Mutations in a minibinder against a bacterial phospholipid-binding protein

The target, a member of the PBP family, had this sequence: MSMTIRSEAFDDGRAIPRRYSDDGEDVSPPLAWSDLPEGTRELALIVDDPDAPTPEPWVHWVLCKVPADVQALAEGLPGSPKLNTPSGARQGKNSWGGDGYRGPAPPRGHGTHHYHFQLYALDAPLQTSAGLDKGSLLRAMQGHILARAELVGTYQR

The starting binder, 83 residues long, had this sequence: DALEILIWNQKSGRVLLRNLRREARAGDRAAARDLRAKKRMFAALARELARYVREHPEEYPDPDRRAEFQRTYDLLFEEIKKP

Modelled complex:
Amino acid sequence: MSMTIRSEAFDDGRAIPRRYSDDGEDVSPPLAWSDLPEGTRELALIVDDPDAPTPEPWVHWVLCKVPADVQALAEGLPGSPKLNTPSGARQGKNSWGGDGYRGPAPPRGHGTHHYHFQLYALDAPLQTSAGLDKGSLLRAMQGHILARAELVGTYQR
Amino acid sequence: DALEILIWNQKSGRVLLRNLRREARAGDRAAARDLRAKKRMFAALARELARYVREHPEEYPDPDRRAEFQRTYDLLFEEIKKP
């Protein structure tokens, strides 16, 4: 059995509702996962858009230190570096320099963008430092990743 | 459409500068250094691109989109001018 990630708001490969975009309420979508590997201590999530007109994928969400006994995230997590729910979870900088989730905001007429929700199951608690972002999270996870799962949502303007 | 990418860059840059300023004012020295560098980068790039758009009206025929480009340019520079 392989680890999976899903959303009640959209199916894999399908449109992210406007509510979760810059055109709507710009709140994080609800997520759920299952079939975590034995030995999972924490989860991390990175959301990015490789279709952005930038040299590297545009980062929409960096989340880590999600306890292994947490199986879902409600929509609309606060935009703060520390979360009370899930207890102990941390959020890093998106590519706009803000903390937490920022939804799809592609250029008008640029076609369909694909937003990759990458879930990581980790075998150890991570050490996080000031300035948490995609790069520092990937470095901290090196050698600790037990499994990966992906949900892709689409959006266009 | 190249103009829409430029508009996107100006809007995204404005948000980045606002966030870096907030962090710098909260005492984050790395954010303060990054803010100064990003202000210079966005100012230089946006001026060059605005000149190009002004000098090549045939490439950007839609006046409403040129107006939106100018509006987002002005907002970006308003943000750049803040201490």

The site consisted mostly of target loops, including Pro53 to Pro55, Lys93 to Gly98 and Ala105 to His110, together with Trp58 on a strand. The binder met it mainly with its first helix. There, binder Trp8 lay against target Pro53, Thr54, Trp58 and Pro107 and hydrogen-bonded to the backbone of Ala105, while binder Val15 touched target Trp96 and Arg102.

All structures and mutation effects described here came from computational prediction, and none was measured. Each trial was compared with the parent sequence, meaning the best design up to that point.

The first trial put histidine in place of binder Asn19, which hydrogen-bonded to the backbone of target Trp96 and rested against Gly97. The variant was predicted to bind far worse, and it could not be placed reliably on the target. A backbone partner demands a particular distance and angle, which the bulkier ring may have been unable to meet.

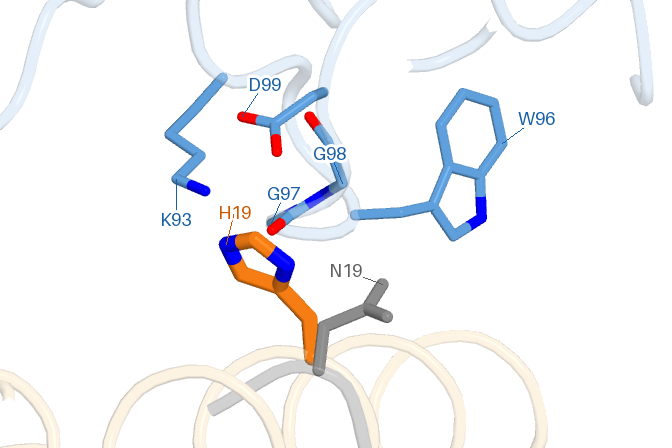
Histidine in place of Asn19, overlaid on the parent pose near target Trp96 and Gly97, with the old side chain gray, the new one orange and target residues blue. Only one of the repeated predictions is pictured each time, with dashes for its possible hydrogen bonds; only those that persist from model to model count as bonds in the text.

Trial 2 put arginine in place of binder Leu16, which lay against target Trp96. Its computed affinity came out far behind the parent's, with no dependable bound arrangement. Leucine offers a compact nonpolar surface to an indole ring, and a long, charged side chain was probably a poor substitute.

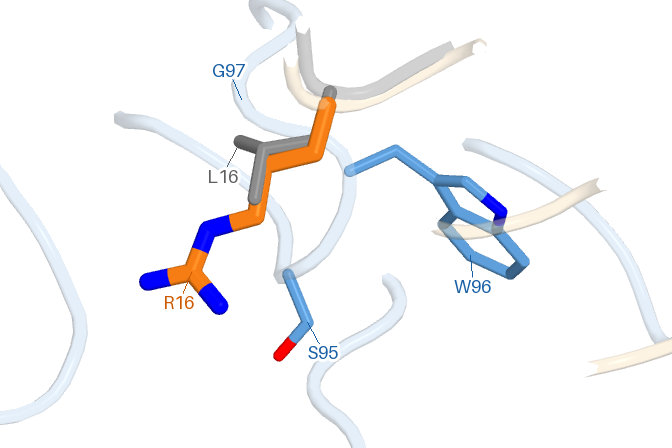
Arginine in place of Leu16, overlaid on the parent pose near target Ser95, Trp96 and Gly97.

Trial 3 combined isoleucine in place of Leu16, the neighbor of target Trp96, with glutamate in place of binder Arg65, which touched target Arg108 despite their like charges. The predicted binding outlook was strongly negative. Ile16 reached both Trp58 and Trp96, and binder Met41 met Pro55 and Trp58, but Glu65 formed no lasting contact. Binder Ser12, Val15 and Asn19 lost their contacts with Trp58, Arg102 and Gly97, respectively. The helix may have shifted, though neither mutation could be blamed alone.

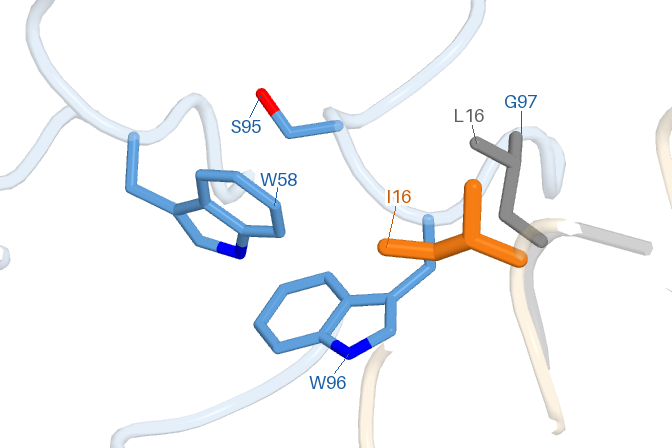
Isoleucine in place of Leu16, with target Trp58 and Trp96.

Trial 4 put arginine in place of binder Ser12, which sat against target Trp58. This variant was expected to bind much more weakly. Arg12 still touched Trp58, but binder Ile5 lost contact with Pro53. A large side chain in this spot may have levered the helix out of position.

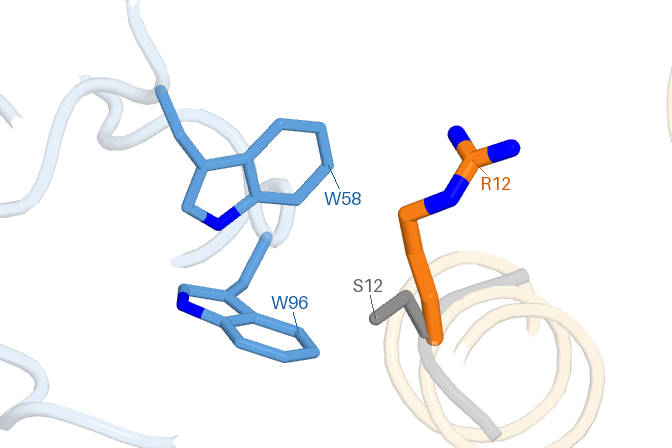
Arginine in place of Ser12, with target Trp58 and Trp96.

Trial 5 paired glutamate in place of Leu16, beside target Trp96, with phenylalanine in place of binder Arg22, which only grazed Gly97. Modelled affinity fell well short of the parent's, and the binder's placement was uncertain. A carboxylate against the indole would be costly to strip of water, although the mutation at position 22 may also have contributed.

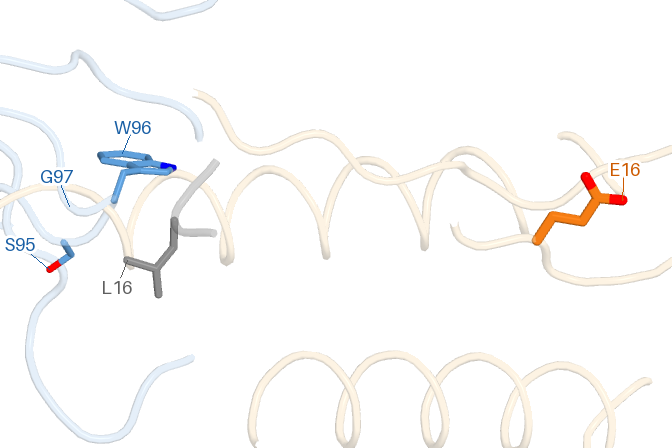
Glutamate in place of Leu16, overlaid on the parent pose near target Ser95, Trp96 and Gly97.

Trial 6 put tryptophan in place of Leu16, again changing the contact with target Trp96. The computed outlook for binding was very poor, and no trustworthy complex emerged. Hydrophobicity alone evidently did not suffice, and the large, rigid ring probably did not fit the space that leucine occupied.

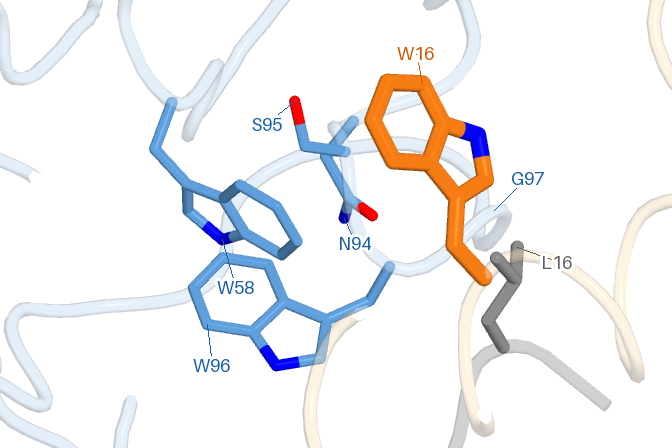
Tryptophan in place of Leu16, with target Trp58, Ser95 and Trp96.

Trial 7 put aspartate in place of both binder Glu4, which touched target Arg108, and Asn19, the partner of the Trp96 backbone and Gly97. The pair was predicted to bind far worse and gave no well-defined pose. Aspartate has nearly the shape of asparagine but lacks its hydrogen-bond donor, which may have mattered at position 19. The shorter reach at position 4 could also have played a part.

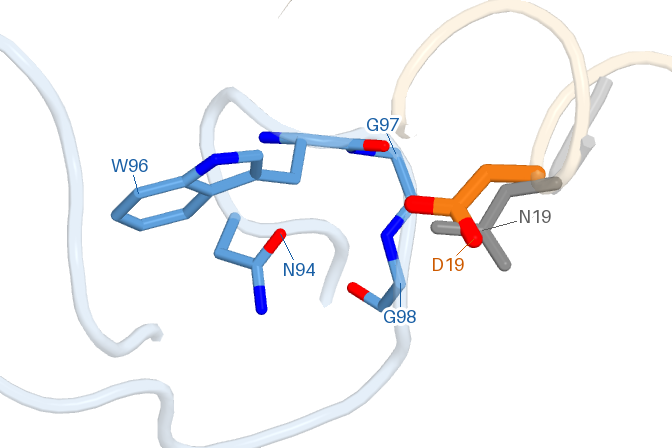
Aspartate in place of Asn19, overlaid on the parent pose near target Trp96 and Gly97.

Trial 8 put threonine in place of Leu16, the side chain resting on target Trp96. Set against the parent sequence, its predicted affinity came out far behind. Thr16 still touched Trp96, so a lost contact did not explain the result. Being shorter, partly polar and less favorable to a helix, threonine may have made that contact less well.

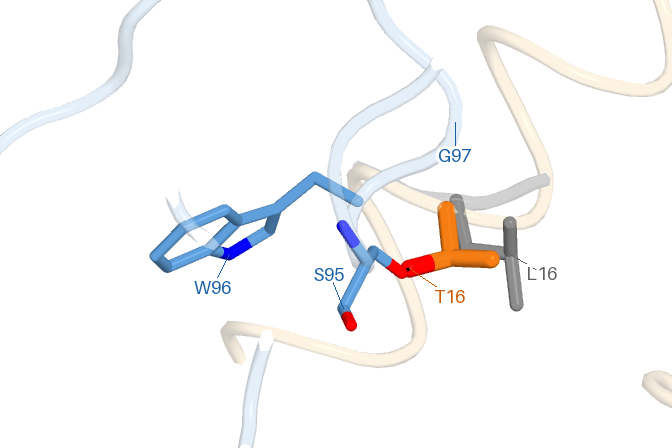
Threonine in place of Leu16, with target Ser95, Trp96 and Gly97.

Trial 9 put leucine in place of Ser12, next to target Trp58. The modelled binding outlook was sharply negative, and the binder found no convincing position. Since a nonpolar replacement fared as badly as arginine had, the likely problem was bulk, perhaps along with loss of the hydroxyl.

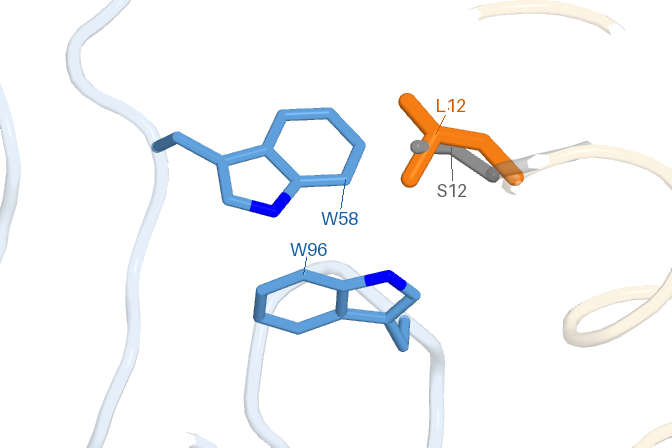
Leucine in place of Ser12, with target Trp58 and Trp96.

Trial 10 combined leucine in place of binder Ile5, which touched target Pro53, Pro107 and His110, with aspartate in place of binder Glu23, which formed a salt bridge with Lys93 near the like-charged Asp99. The variant was predicted to bind about as well as the parent sequence, which was retained. Leu5 kept only the Pro53 contact, while Asp23 preserved the salt bridge and was no longer close to Asp99. Either both conservative mutations were tolerated or their effects offset each other.

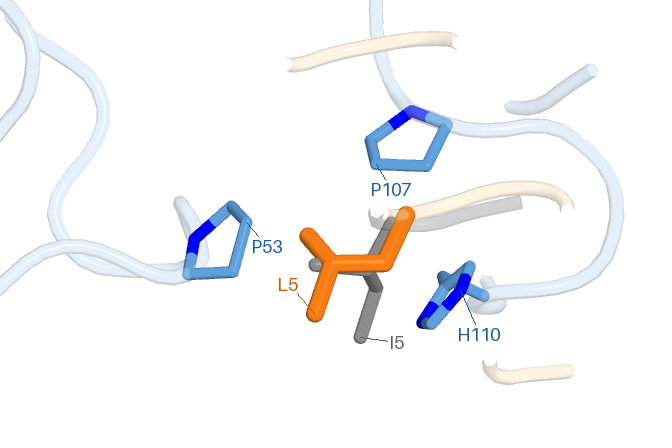
Leucine in place of Ile5, with target Pro53, Pro107 and His110.

Trial 11 paired threonine in place of Leu16, against target Trp96, with alanine in place of Glu23, the partner of Lys93. Computed affinity came out behind the parent's. Thr16 only brushed Ser95 and Trp96, Ala23 made no persistent contact, and binder Ser12 left Trp58. The drop was smaller than with Thr16 alone, a difference the contacts did not explain, but one that cast doubt on how much the salt bridge contributed.

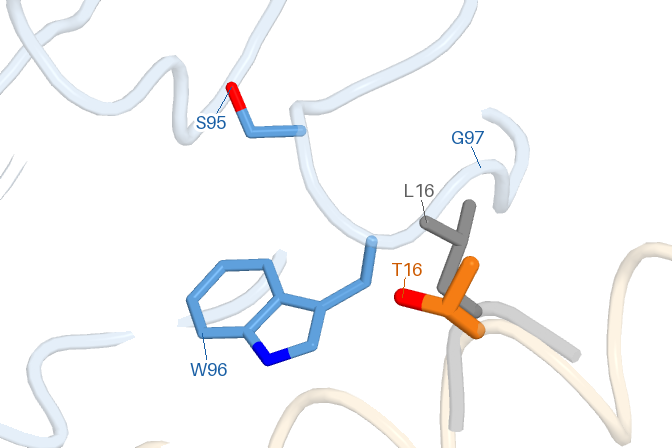
Threonine in place of Leu16 in the double variant, with target Ser95, Trp96 and Gly97.

Trial 12 put phenylalanine in place of Glu23, which paired with target Lys93 and lay near Asp99. The predicted outlook for binding was much worse, with no reliable docking. Given the results with aspartate and alanine, a bulky aromatic ring among charged neighbors seemed a likelier cause than loss of the salt bridge alone.

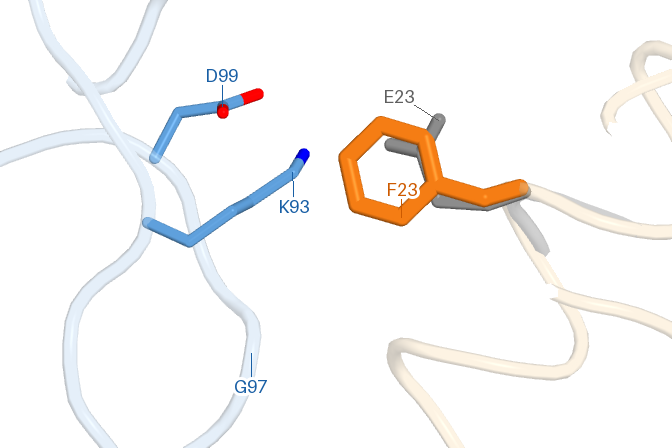
Phenylalanine in place of Glu23, overlaid on the parent pose near target Lys93, Gly97 and Asp99.

Trial 13 put arginine in place of Asn19, which met the target at Gly97 and the Trp96 backbone. It was expected to bind far less well, and its pose remained uncertain. Arginine can donate hydrogen bonds but is much longer than asparagine. Together with the histidine and aspartate variants, this suggested a need for a short, neutral amide.

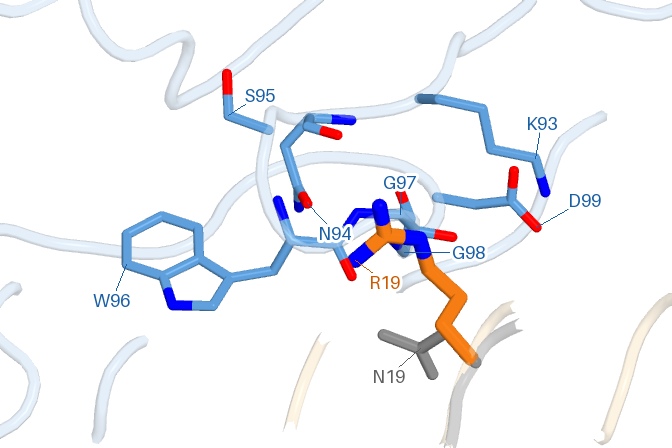
Arginine in place of Asn19, overlaid on the parent pose near target Lys93, Trp96, Gly97 and Asp99.

Trial 14 put asparagine in place of Arg22, which had only marginal contact with target Gly97. Predicted affinity trailed the parent's by a wide margin. Asn22 had no consistent target partner, and so small a change in contacts did not account for the result. Asparagine's low helix propensity was one possible cause.

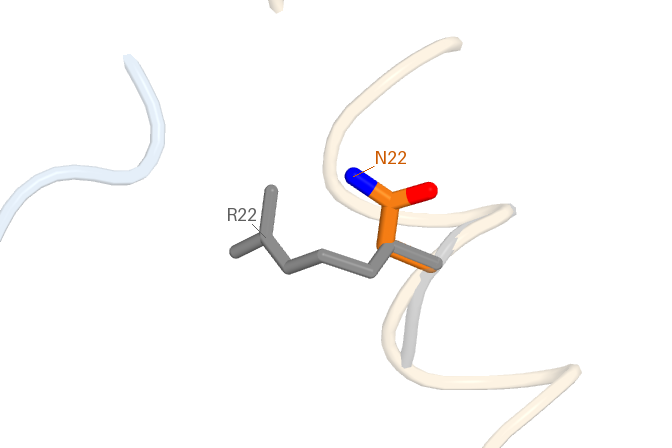
Asparagine in place of Arg22, with the old binder overlaid on the new pose and no target residue near enough to draw.

Trial 15 combined glutamate in place of Ile5, which lay against target Pro53, Pro107 and His110, with glutamine in place of Arg65, which touched Arg108. The computed binding outlook was strongly unfavorable. Glu5 kept Pro53 and His110 and gained a hydrogen bond to the histidine, but it lost Pro107, and Gln65 had no stable partner. A charge may have suited the proline surface poorly. However, both variants that replaced Arg65 lost heavily, so its contact may also have mattered.

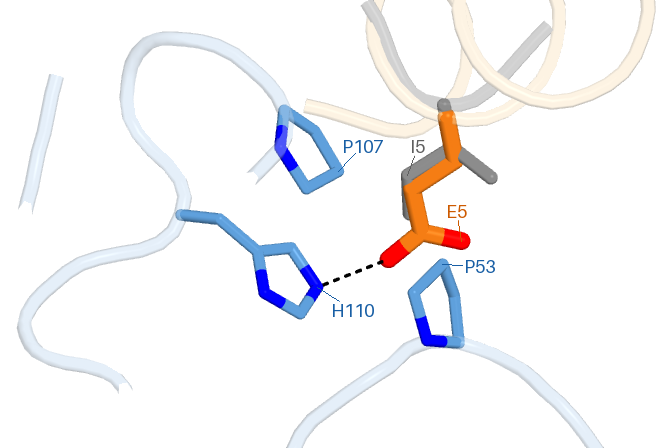
Glutamate in place of Ile5, with target Pro53, Pro107 and His110.

Trial 16 put glutamate in place of binder Asp34, in the second helix, and isoleucine in place of binder Thr72, in the third. Neither original residue made sustained contact with the target. The variant was predicted to bind better and became the parent sequence, carrying both mutations forward.

The new side chains also stayed off the target, but binder Met41 now touched Pro55 and Phe42 touched Trp58. Binder Val15 lost Arg102, and the like-charge approaches of Glu23 to Asp99 and Arg65 to Arg108 disappeared. Both replacements favor helices more than the originals, so they may have steadied the binder or adjusted its seating. Their separate effects were unknown.

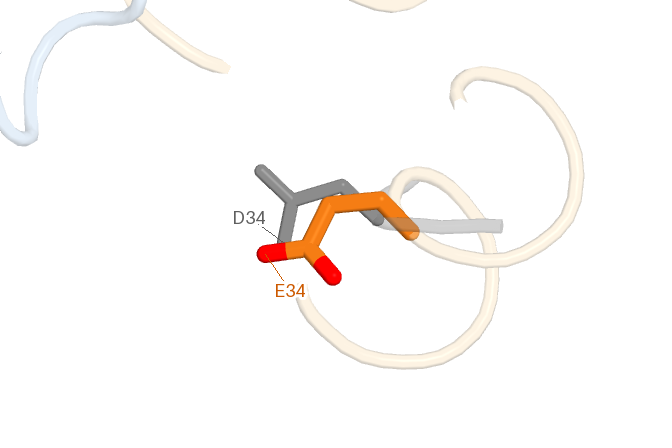
Glutamate in place of Asp34, with the old binder overlaid on the new pose and no target residue near enough to draw.

Trial 17 paired isoleucine in place of Ser12, which in the new parent touched target Trp58 and hydrogen-bonded to Trp96, with aspartate in place of binder Leu45, which skimmed Pro53 and Thr54. Modelled affinity came out behind. Ile12 kept Trp58 but could not make the hydrogen bond, and Asp45 held no contact. Binder Trp8, Leu16 and Met41 lost Pro106, Trp96 and Pro55, respectively, while Val15 regained Arg102 and Arg65 again approached the like-charged Arg108. Crowding at position 12 would fit the earlier trials, but the new charge at position 45 could also have been responsible.

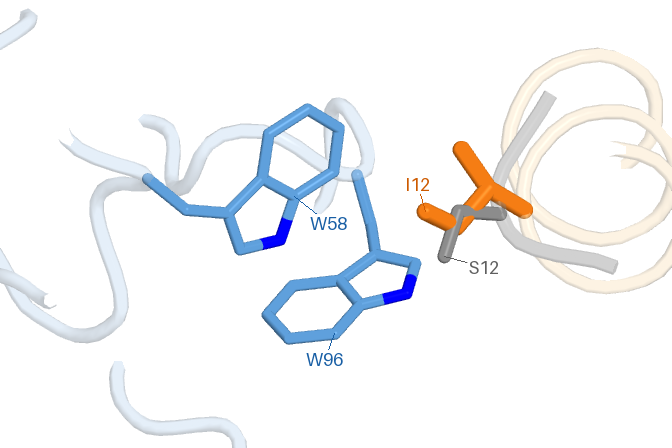
Isoleucine in place of Ser12, with target Trp58 and Trp96.

Trial 18 put leucine in place of binder Asn9, a first-helix residue with no regular target partner. The predicted binding outlook was positive, and the mutation was kept. Leu9 lightly touched target Pro53, binder Leu45 settled against Thr54, and binder Phe42 left Trp58. Leucine may have helped by stabilizing the helix and extending the nonpolar surface beside the proline.

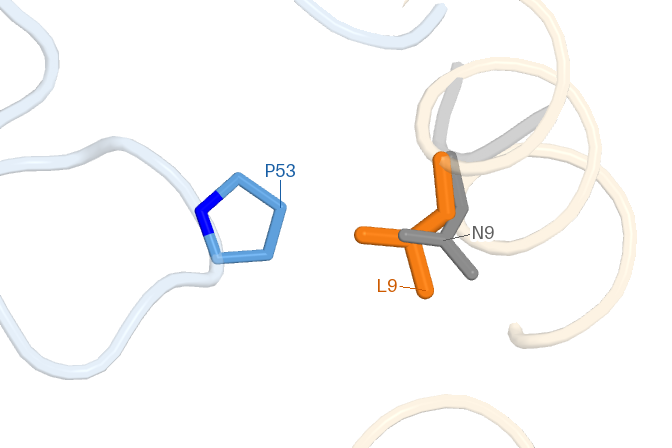
Leucine in place of Asn9, with target Pro53.

The best design overall thus carried leucine in place of Asn9, glutamate in place of Asp34 and isoleucine in place of Thr72. It was predicted to bind far better than the starting design, with a confidently modelled interface.

Its sequence was: DALEILIWLQKSGRVLLRNLRREARAGDRAAARELRAKKRMFAALARELARYVREHPEEYPDPDRRAEFQRIYDLLFEEIKKP

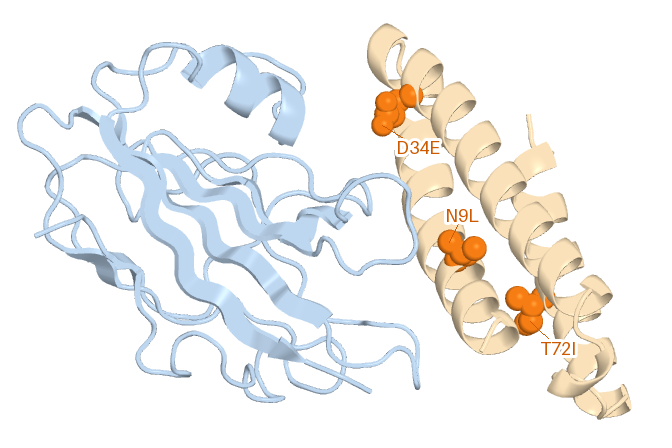
The whole final complex, with the target pale blue, the binder pale orange and the side chains that differ from the start shown as orange spheres.

For this target, the predictions favored a closely fitted helix running along the prolines and the two tryptophans. Binder Trp8 lay against target Pro53, Thr54, Trp58, Pro106 and Pro107 and hydrogen-bonded to the Ala105 backbone, though its importance was never tested by mutation. The clearest preferences were for a small serine at position 12, touching Trp58 and hydrogen-bonding to Trp96, for leucine at 16, alongside Val15 against Trp96, and for asparagine at 19, bonded to the Trp96 backbone.

Around that core, the predictions favored aliphatic side chains at binder positions 5 and 9 near target Pro53, with Met41 and Leu45 covering Pro55 and Thr54. At the edges, binder Glu4 touched target Arg108, and either acidic residue at position 23 could pair with Lys93. Arg22 was worth keeping despite its slight contact, and possibly Arg65 too.

The predictions argued against bulk at position 12, a change of size or polarity at 16, replacement of the amide at 19 and an aromatic ring at 23. The gains came from helix-favoring residues at positions that had made no lasting target contact, with the central side chains left intact.